Biochemist: The target is a DUF3203 family protein from Pseudomonas: MITLTDINRRQHFLAPNAIARVQEAGTSSQWHGVCAIVHTFDGQMLEVRERAADIARQVGMHREE

The starting antibody Fv, with its heavy chain (HC) and light chain (LC) each numbered sequentially, is: VH: EVQLLESGGGLVQPGGSLRLSCAASGITFDDDDWLYWVRQAPGKGLEWIGSIEDEDGDKTYYADSAKGRFTISRDNSKNTLYLQMNSLRAEDTAVYYCARLTIRGGEPDNLWGQGTLVTVSS VL: DIQMTQSPSSLSASVGDRVTITCQASESINSDNLAWYQQKPGKAPKLLIYRADTLQSGVPSRFSGSGSGTDFTLTISSLQPEDFATYYCQQSTTRGNPRYTFGGGTKVEIK

Co-folded model of the target and the binder:
């Protein structure tokens, strides 16, 4: 499970294989605490405080198993 | 070298108008650059004036002290940020700084100009 | 508007001293929206800390930030000669009409 924190500081626990795309947020969003946008295969979009590169690394580690 | 340079400051009478420019060199402004103006009256602290957070100006915001009198715009093709100041008052006398913020991979790159003095006096 | 009250407005300290500067918001703010700036006379401000506690690249580790809600603190653990400057906090709340406000500043002088 990958733990992500939304803008309200609530935690979400996602299976790595549920994540379709990890997008780096724009500058204004990152300044205000949203660093990435996570898109799931079921069409949900989650704005999170974790950096996009860190999320992508975690997803990559699980897929190479 | 990468820098921002303000110009257009000077002496103006109350009720007058002035346009400040902020030209970038060594970098090119793009849609993700967060551009803003901050002023500092002589002997006083910093005051945010407003920001333009997109190329089209749809995300342009102003402090109450500037609303209705000042207009922020940008022209990425000229690599320049503008501040149009109308209906100037004595309390608008300040050094005006332009600034750019860019965040890549969570790392801020915050660049400021050296400021231009605006004096509003009869 | 959210008012940011800094204290003290000025202080005198010796090289090597621990210096603490506080900033109080008129209402609770997200700590992600709090930054600290350093300004030397005749120069533009320089970003020191963002998201209340994260050091900007190139800022010495003697600087630290903390706080949440309404109360925020900038600490210099061992004051150096180059640290004599004016320090400003800033909040950057985006809810509704964005209103970015600076504190009144804290001037740090050599004793």
């Amino acid at each position: 499970m990958i733990t992500l924190t939304d803008i309200n500081r609530r935690q979400h626990f996602l299976a790595p294989n549920a994540i379709a795309r990890v997008q780096e947020a724009g500058t204004s969003s990152q300044w205000h605490g949203v660093c990435a946008i996570v898109h799931t295969f079921d069409g949900q979009m989650l704005e999170v405080r974790e950096r996009a590169a860190d999320i992508a690394r975690q997803v990559g580690m699980h897929r190479e198993e | 070298e990468v820098q921002l340079l303000e110009s257009g400051g000077g002496l103006v009478q109350p009720g007058g108008s002035l346009r400040l420019s902020c030209a970038a060199s060594g970098i090119t402004f793009d849609d993700d650059d967060w551009l803003y103006w901050v002023r500092q009256a002589p002997g006083k602290g910093l005051e945010w004036i407003g920001s333009i957070e997109d190329e089209d100006g749809d995300k342009t915001y102003y402090a109450d002290s500037a609303k209705g009198r000042f207009t922020i715009s940008r022209d990425n093709s000229k690599n320049t940020l503008y501040l149009q100041m109308n209906s100037l008052r004595a309390e608008d006398t300040a050094v005006y700084y332009c600034a750019r913020l860019t965040i890549r991979g969570g790392e801020p790159d915050n660049l400021w100009g050296q400021g231009t003095l605006v004096t509003v006096s009869s | 508007d959210i008012q940011m009250t800094q204290s003290p407005s000025s202080l005198s300290a010796s090289v090597g001293d621990r210096v603490t500067i506080t900033c109080q918001a008129s209402e609770s703010i997200n700590s992600d929206n709090l930054a600290w700036y350093q300004q030397k006379p005749g120069k533009a401000p320089k970003l020191l800390i963002y998201r209340a506690d994260t050091l900007q690249s190139g800022v010495p580790s003697r600087f630290s930030g903390s706080g949440s809600g309404t109360d925020f603190t900038l600490t210099i653990s061992s004051l150096q000669p180059e640290d004599f400057a004016t320090y400003y906090c800033q909040q950057s709340t985006t809810r509704g009409n964005p209103r970015y406000t600076f504190g009144g500043g804290t001037k740090v002088e050599i004793k």

Structural biologist: Every structure and binding outcome here is predicted by computation rather than measured.

Biochemist: What does HC T102Y + LC T94S do?

Structural biologist: It scores above the start and becomes the current lead. In their respective CDR3 loops, HC 102 still only grazes target T27 and LC 94 still rests against target H32. Nearby, LC R95 gains a salt bridge to target E47, which may help, and LC S92 rearranges its hydrogen bonds. Neither replacement can be credited alone.

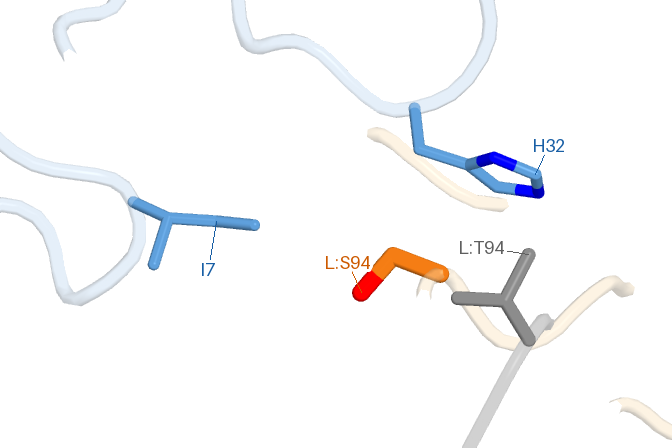
LC T94S near target I7 and H32, with the old side chain gray, the new one orange and target residues blue. Throughout, dashed lines are the polar contacts of just the one model drawn; the discussion ignores those that don't recur across predictions.

Biochemist: And HC L101D + HC I103W?

Structural biologist: Predicted affinity is far lower, with no reliable binding arrangement. In the lead, both CDR-H3 residues press against target T27 and W31, and HC I103 also contacts target Q30. Burying a charge is probably costly there, and tryptophan may be too large.

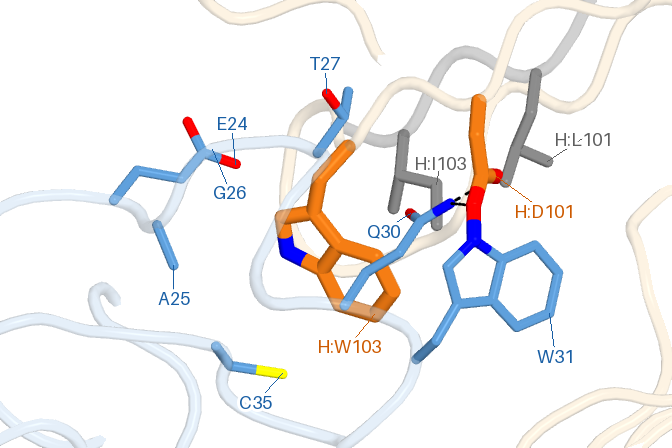
HC L101D + HC I103W with target T27, Q30 and W31.

Biochemist: What about HC W34F + LC N30V?

Structural biologist: This variant ranks better and takes over as lead. In CDR-H1, the tryptophan lies against target W31 and H32, whereas the smaller phenylalanine meets target T27 and S28. LC Y100 gains a hydrogen bond to target H32, though LC S31 loses one to target R9. LC 30 stays peripheral, so I suspect the ring change, but it isn't isolated.

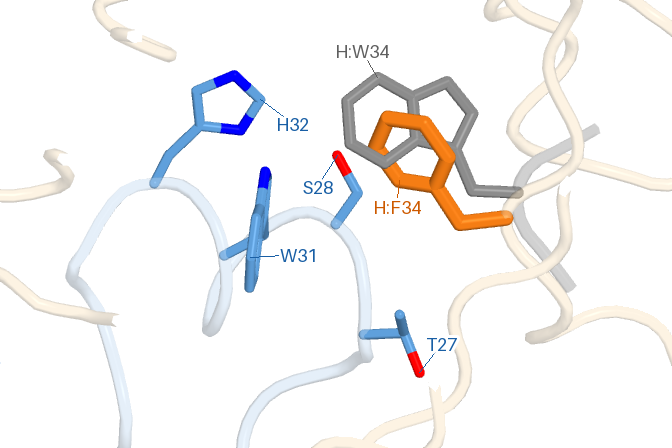
HC W34F with target T27, S28, W31 and H32.

Biochemist: How does HC L101R + HC I103L fare?

Structural biologist: It scores far below the current lead, and the complex cannot be placed with confidence. Arginine brings length and charge to the greasy contact with target T27 and W31. Leucine keeps HC 103 hydrophobic but branches differently, which could also spoil the fit.

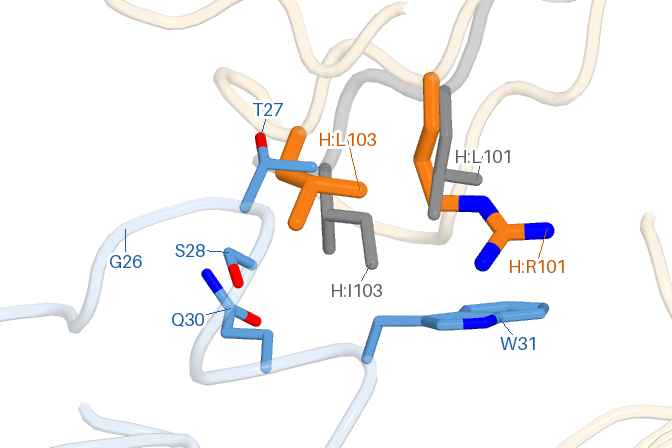
HC L101R + HC I103L, overlaid on the earlier design's pose, with target T27, Q30 and W31.

Biochemist: Suppose we take HC L101F + LC V30P.

Structural biologist: That ranks much worse. Phenylalanine keeps the leucine's contact with target W31 but loses target T27, suggesting that shape matters as well as hydrophobicity. Proline gives up the valine's faint touch on target I7 and R9 and may distort CDR-L1, where LC N33 stops packing against target H32.

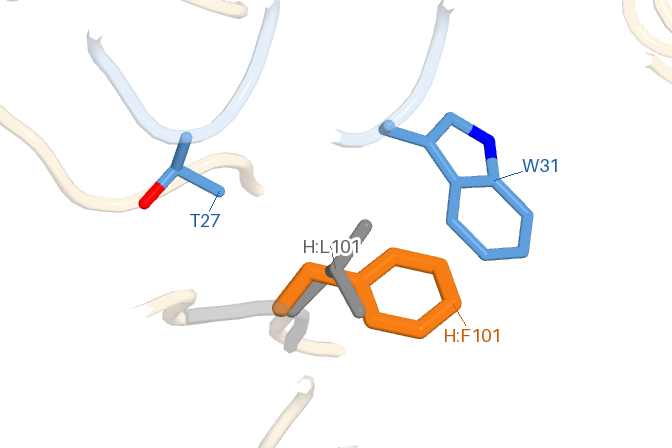
HC L101F with target T27 and W31.

Biochemist: What happens with HC D32L + HC E53R + HC I103W?

Structural biologist: Predicted affinity drops sharply, and no dependable pose emerges. In the lead, HC D32 in CDR-H1 hydrogen bonds to target T27, and HC E53 in CDR-H2 to target S28. Leucine's side chain cannot hydrogen bond, arginine turns an acceptor into a donor, and tryptophan may crowd target W31. Any of them could be responsible.

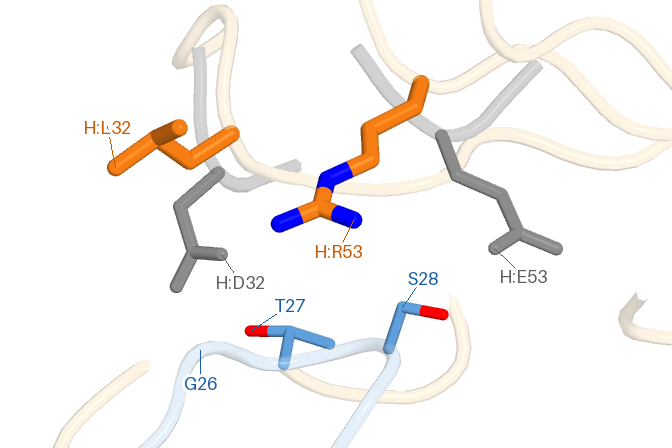
HC D32L + HC E53R, overlaid on the earlier design's pose, with target G26, T27 and S28.

Biochemist: And HC D32H + LC Y100G?

Structural biologist: This also falls far below the lead, without a trustworthy pose. Histidine is polar but may not reproduce aspartate's bonding to target T27. In CDR-L3, glycine removes a ring that both packs against and hydrogen bonds to target H32.

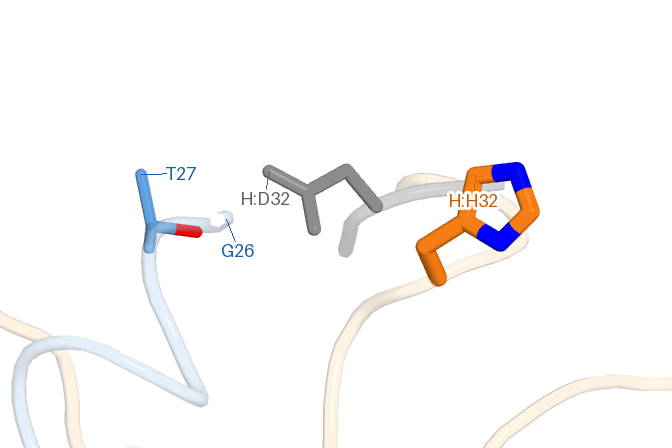
HC D32H with target G26 and T27.

Biochemist: Where does HC G105Q + LC R99S land?

Structural biologist: Above the current lead, so both replacements carry forward. The CDR-H3 glycine offers only a backbone hydrogen bond to target E24. Glutamine keeps it, adds a backbone bond to target R51, and reaches target E24 and A53 with its side chain. LC 99 has no stable contact either way. The added polar network is the likelier explanation, though the two changes come together.

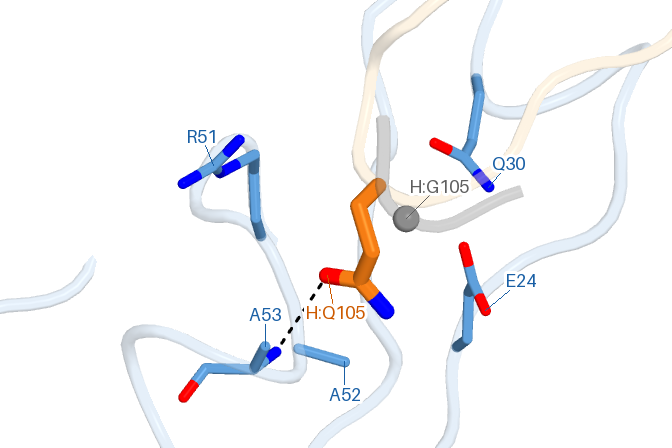
HC G105Q with target E24, R51, A52 and A53.

Biochemist: What comes of LC D53S + LC T93H + LC G96D?

Structural biologist: Predicted affinity is higher, making this the new lead. LC 53 in CDR-L2 and LC 96 in CDR-L3 make no lasting contact, and LC 93 only brushes target H32, before and after. Elsewhere, LC S31 gains a hydrogen bond to target R49, and LC N33 and LC S94 to target H32, while other contacts disappear. Any benefit looks indirect.

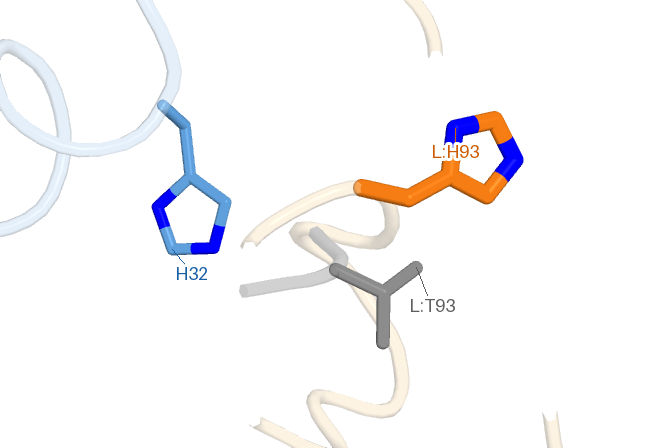
LC T93H beside target H32.

Biochemist: And HC E55G + HC Y102T?

Structural biologist: It ranks about level, so the lead stays. HC 55 in CDR-H2 is off the interface, and either residue at HC 102 only skims target T27. Restoring threonine with little apparent cost suggests the tyrosine is dispensable here.

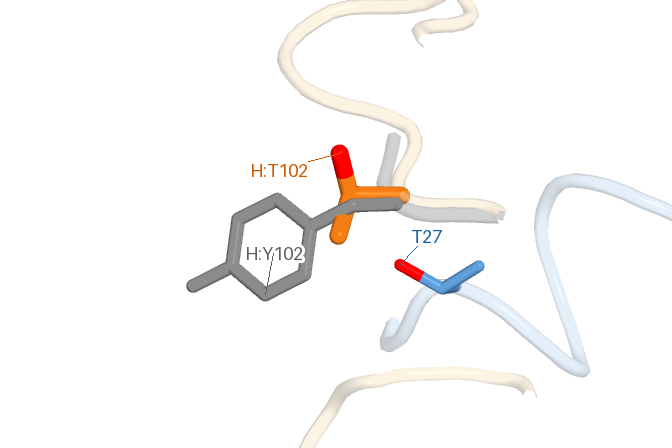
HC Y102T beside target T27.

Biochemist: How about HC F34L + LC S92R?

Structural biologist: The variant ranks far worse. Leucine retains target S28 but loses the ring's contact with target T27. In CDR-L3, arginine keeps serine's bond to the backbone of target W31 and adds packing on target W31 and H32, plus hydrogen bonds to the latter. Those extra contacts do not rescue the pair, perhaps because arginine is costly to bury.

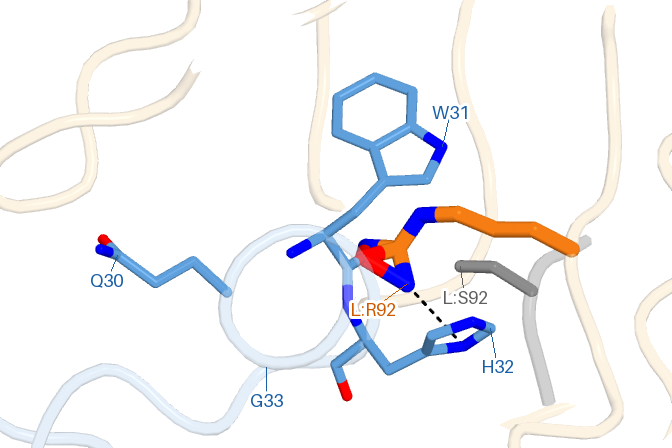
LC S92R with target Q30, W31, H32 and G33.

Biochemist: What does HC D32F + HC Y102G give?

Structural biologist: Much lower predicted affinity. Of aspartate's contacts with target G26 and T27, phenylalanine retains only a backbone bond to T27. HC 102 remains marginal, but HC L101 loses its packing and HC I103 its bond to target T27. Glycine may loosen the loop between them, compounding the loss of the carboxylate.

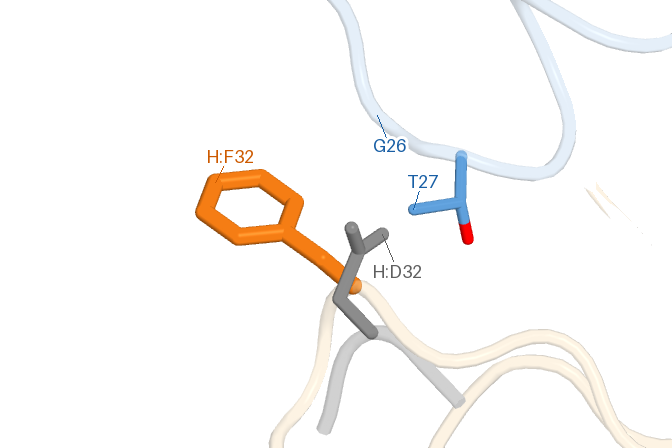
HC D32F with target G26 and T27.

Biochemist: And HC I103T + HC Q105I?

Structural biologist: It scores well below the lead, with no convincing pose. Threonine is smaller and more polar than the isoleucine nestled against target T27, Q30 and W31. Isoleucine at HC 105 cannot make glutamine's side-chain bonds to target E24 and A53. Both plausibly mismatch their surroundings.

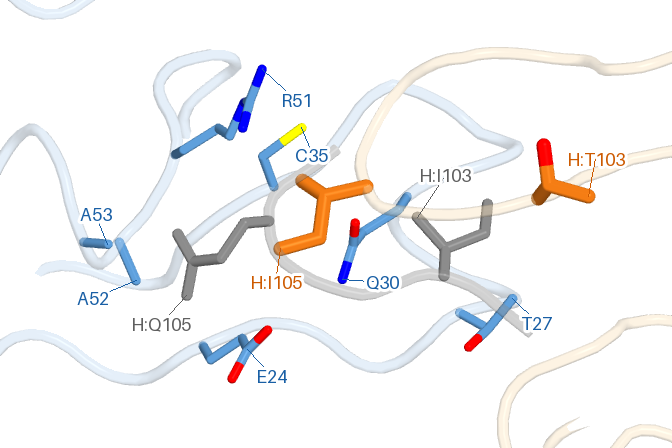
HC I103T + HC Q105I with target E24, T27, Q30 and A53.

Biochemist: What about LC S31G + LC Y50K?

Structural biologist: Again the ranking is far worse, and the binding arrangement is uncertain. The CDR-L1 serine hydrogen bonds to target I7 and R49, and glycine lacks its hydroxyl. The framework tyrosine lies against target W31, where flexible, charged lysine is probably a poor substitute.

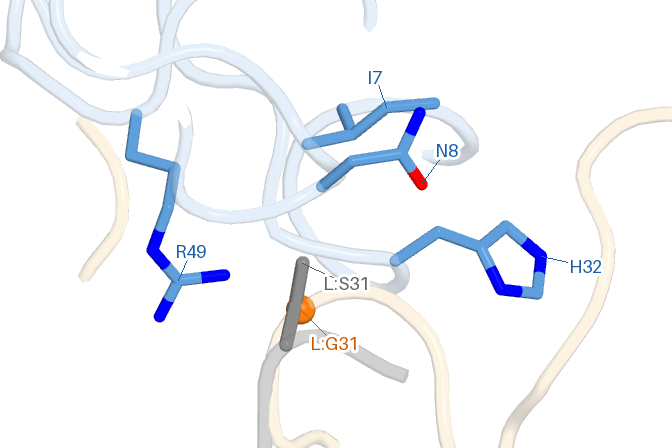
LC S31G with target I7, N8, H32 and R49.

Biochemist: And HC I103V + HC R104L + LC S31T?

Structural biologist: Predicted affinity is lower, so the lead holds. Valine keeps the contacts with target T27 and Q30 but, one carbon shorter, no longer reaches target W31. Threonine trades serine's hydrogen bonds to target I7 and R49 for packing on I7. HC 104 is peripheral either way, so those two losses are the likelier causes.

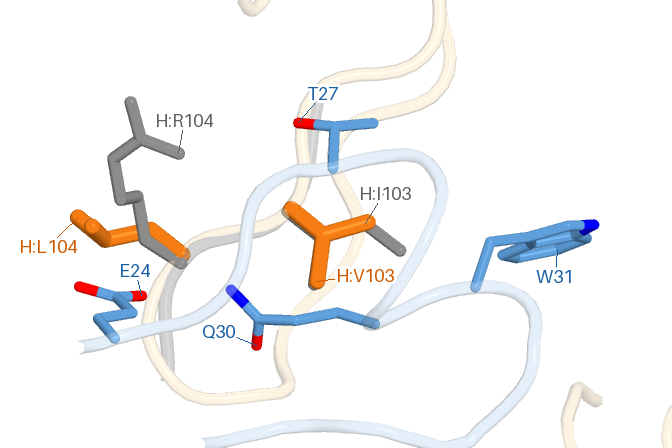
HC I103V + HC R104L with target E24, T27, Q30 and W31.

Biochemist: Which design is best overall?

Structural biologist: The one carrying HC W34F + HC T102Y + HC G105Q + LC N30V + LC D53S + LC T93H + LC T94S + LC G96D + LC R99S. It scores far above the start, with a confidently predicted interface.

Its sequence is: VH: EVQLLESGGGLVQPGGSLRLSCAASGITFDDDDFLYWVRQAPGKGLEWIGSIEDEDGDKTYYADSAKGRFTISRDNSKNTLYLQMNSLRAEDTAVYYCARLYIRQGEPDNLWGQGTLVTVSS VL: DIQMTQSPSSLSASVGDRVTITCQASESIVSDNLAWYQQKPGKAPKLLIYRASTLQSGVPSRFSGSGSGTDFTLTISSLQPEDFATYYCQQSHSRDNPSYTFGGGTKVEIK

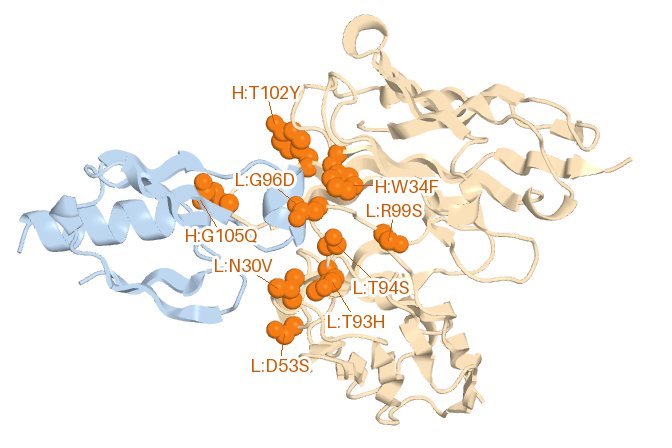
The whole final complex, with the target pale blue, the binder pale orange and side chains that differ from the start as orange spheres.

Biochemist: So what does this target want from a binder?

Structural biologist: The predictions favor a close fit around its short helix from T27 to H32, although every variant combines replacements, so individual preferences are inferences. Target W31 suits a hydrophobic enclosure: aliphatic HC L101 and HC I103, small LC A35, LC L47, and aromatic LC Y50 and LC Y100, the last also bonding to target H32. HC F34 covers target T27 and S28.

Around that core, they favor well-placed polar groups: carboxylates at HC D32 and HC E53 for target T27 and S28, an amide at HC Q105 for target E24 and A53, and small hydroxyls at LC S31 and LC S92. LC D32 and LC R95 supply opposite charges to target R9 and E47.

They argue against new charges beside target W31, reshaping HC 101 or HC 103, and removing the side chains that hydrogen bond around the rim.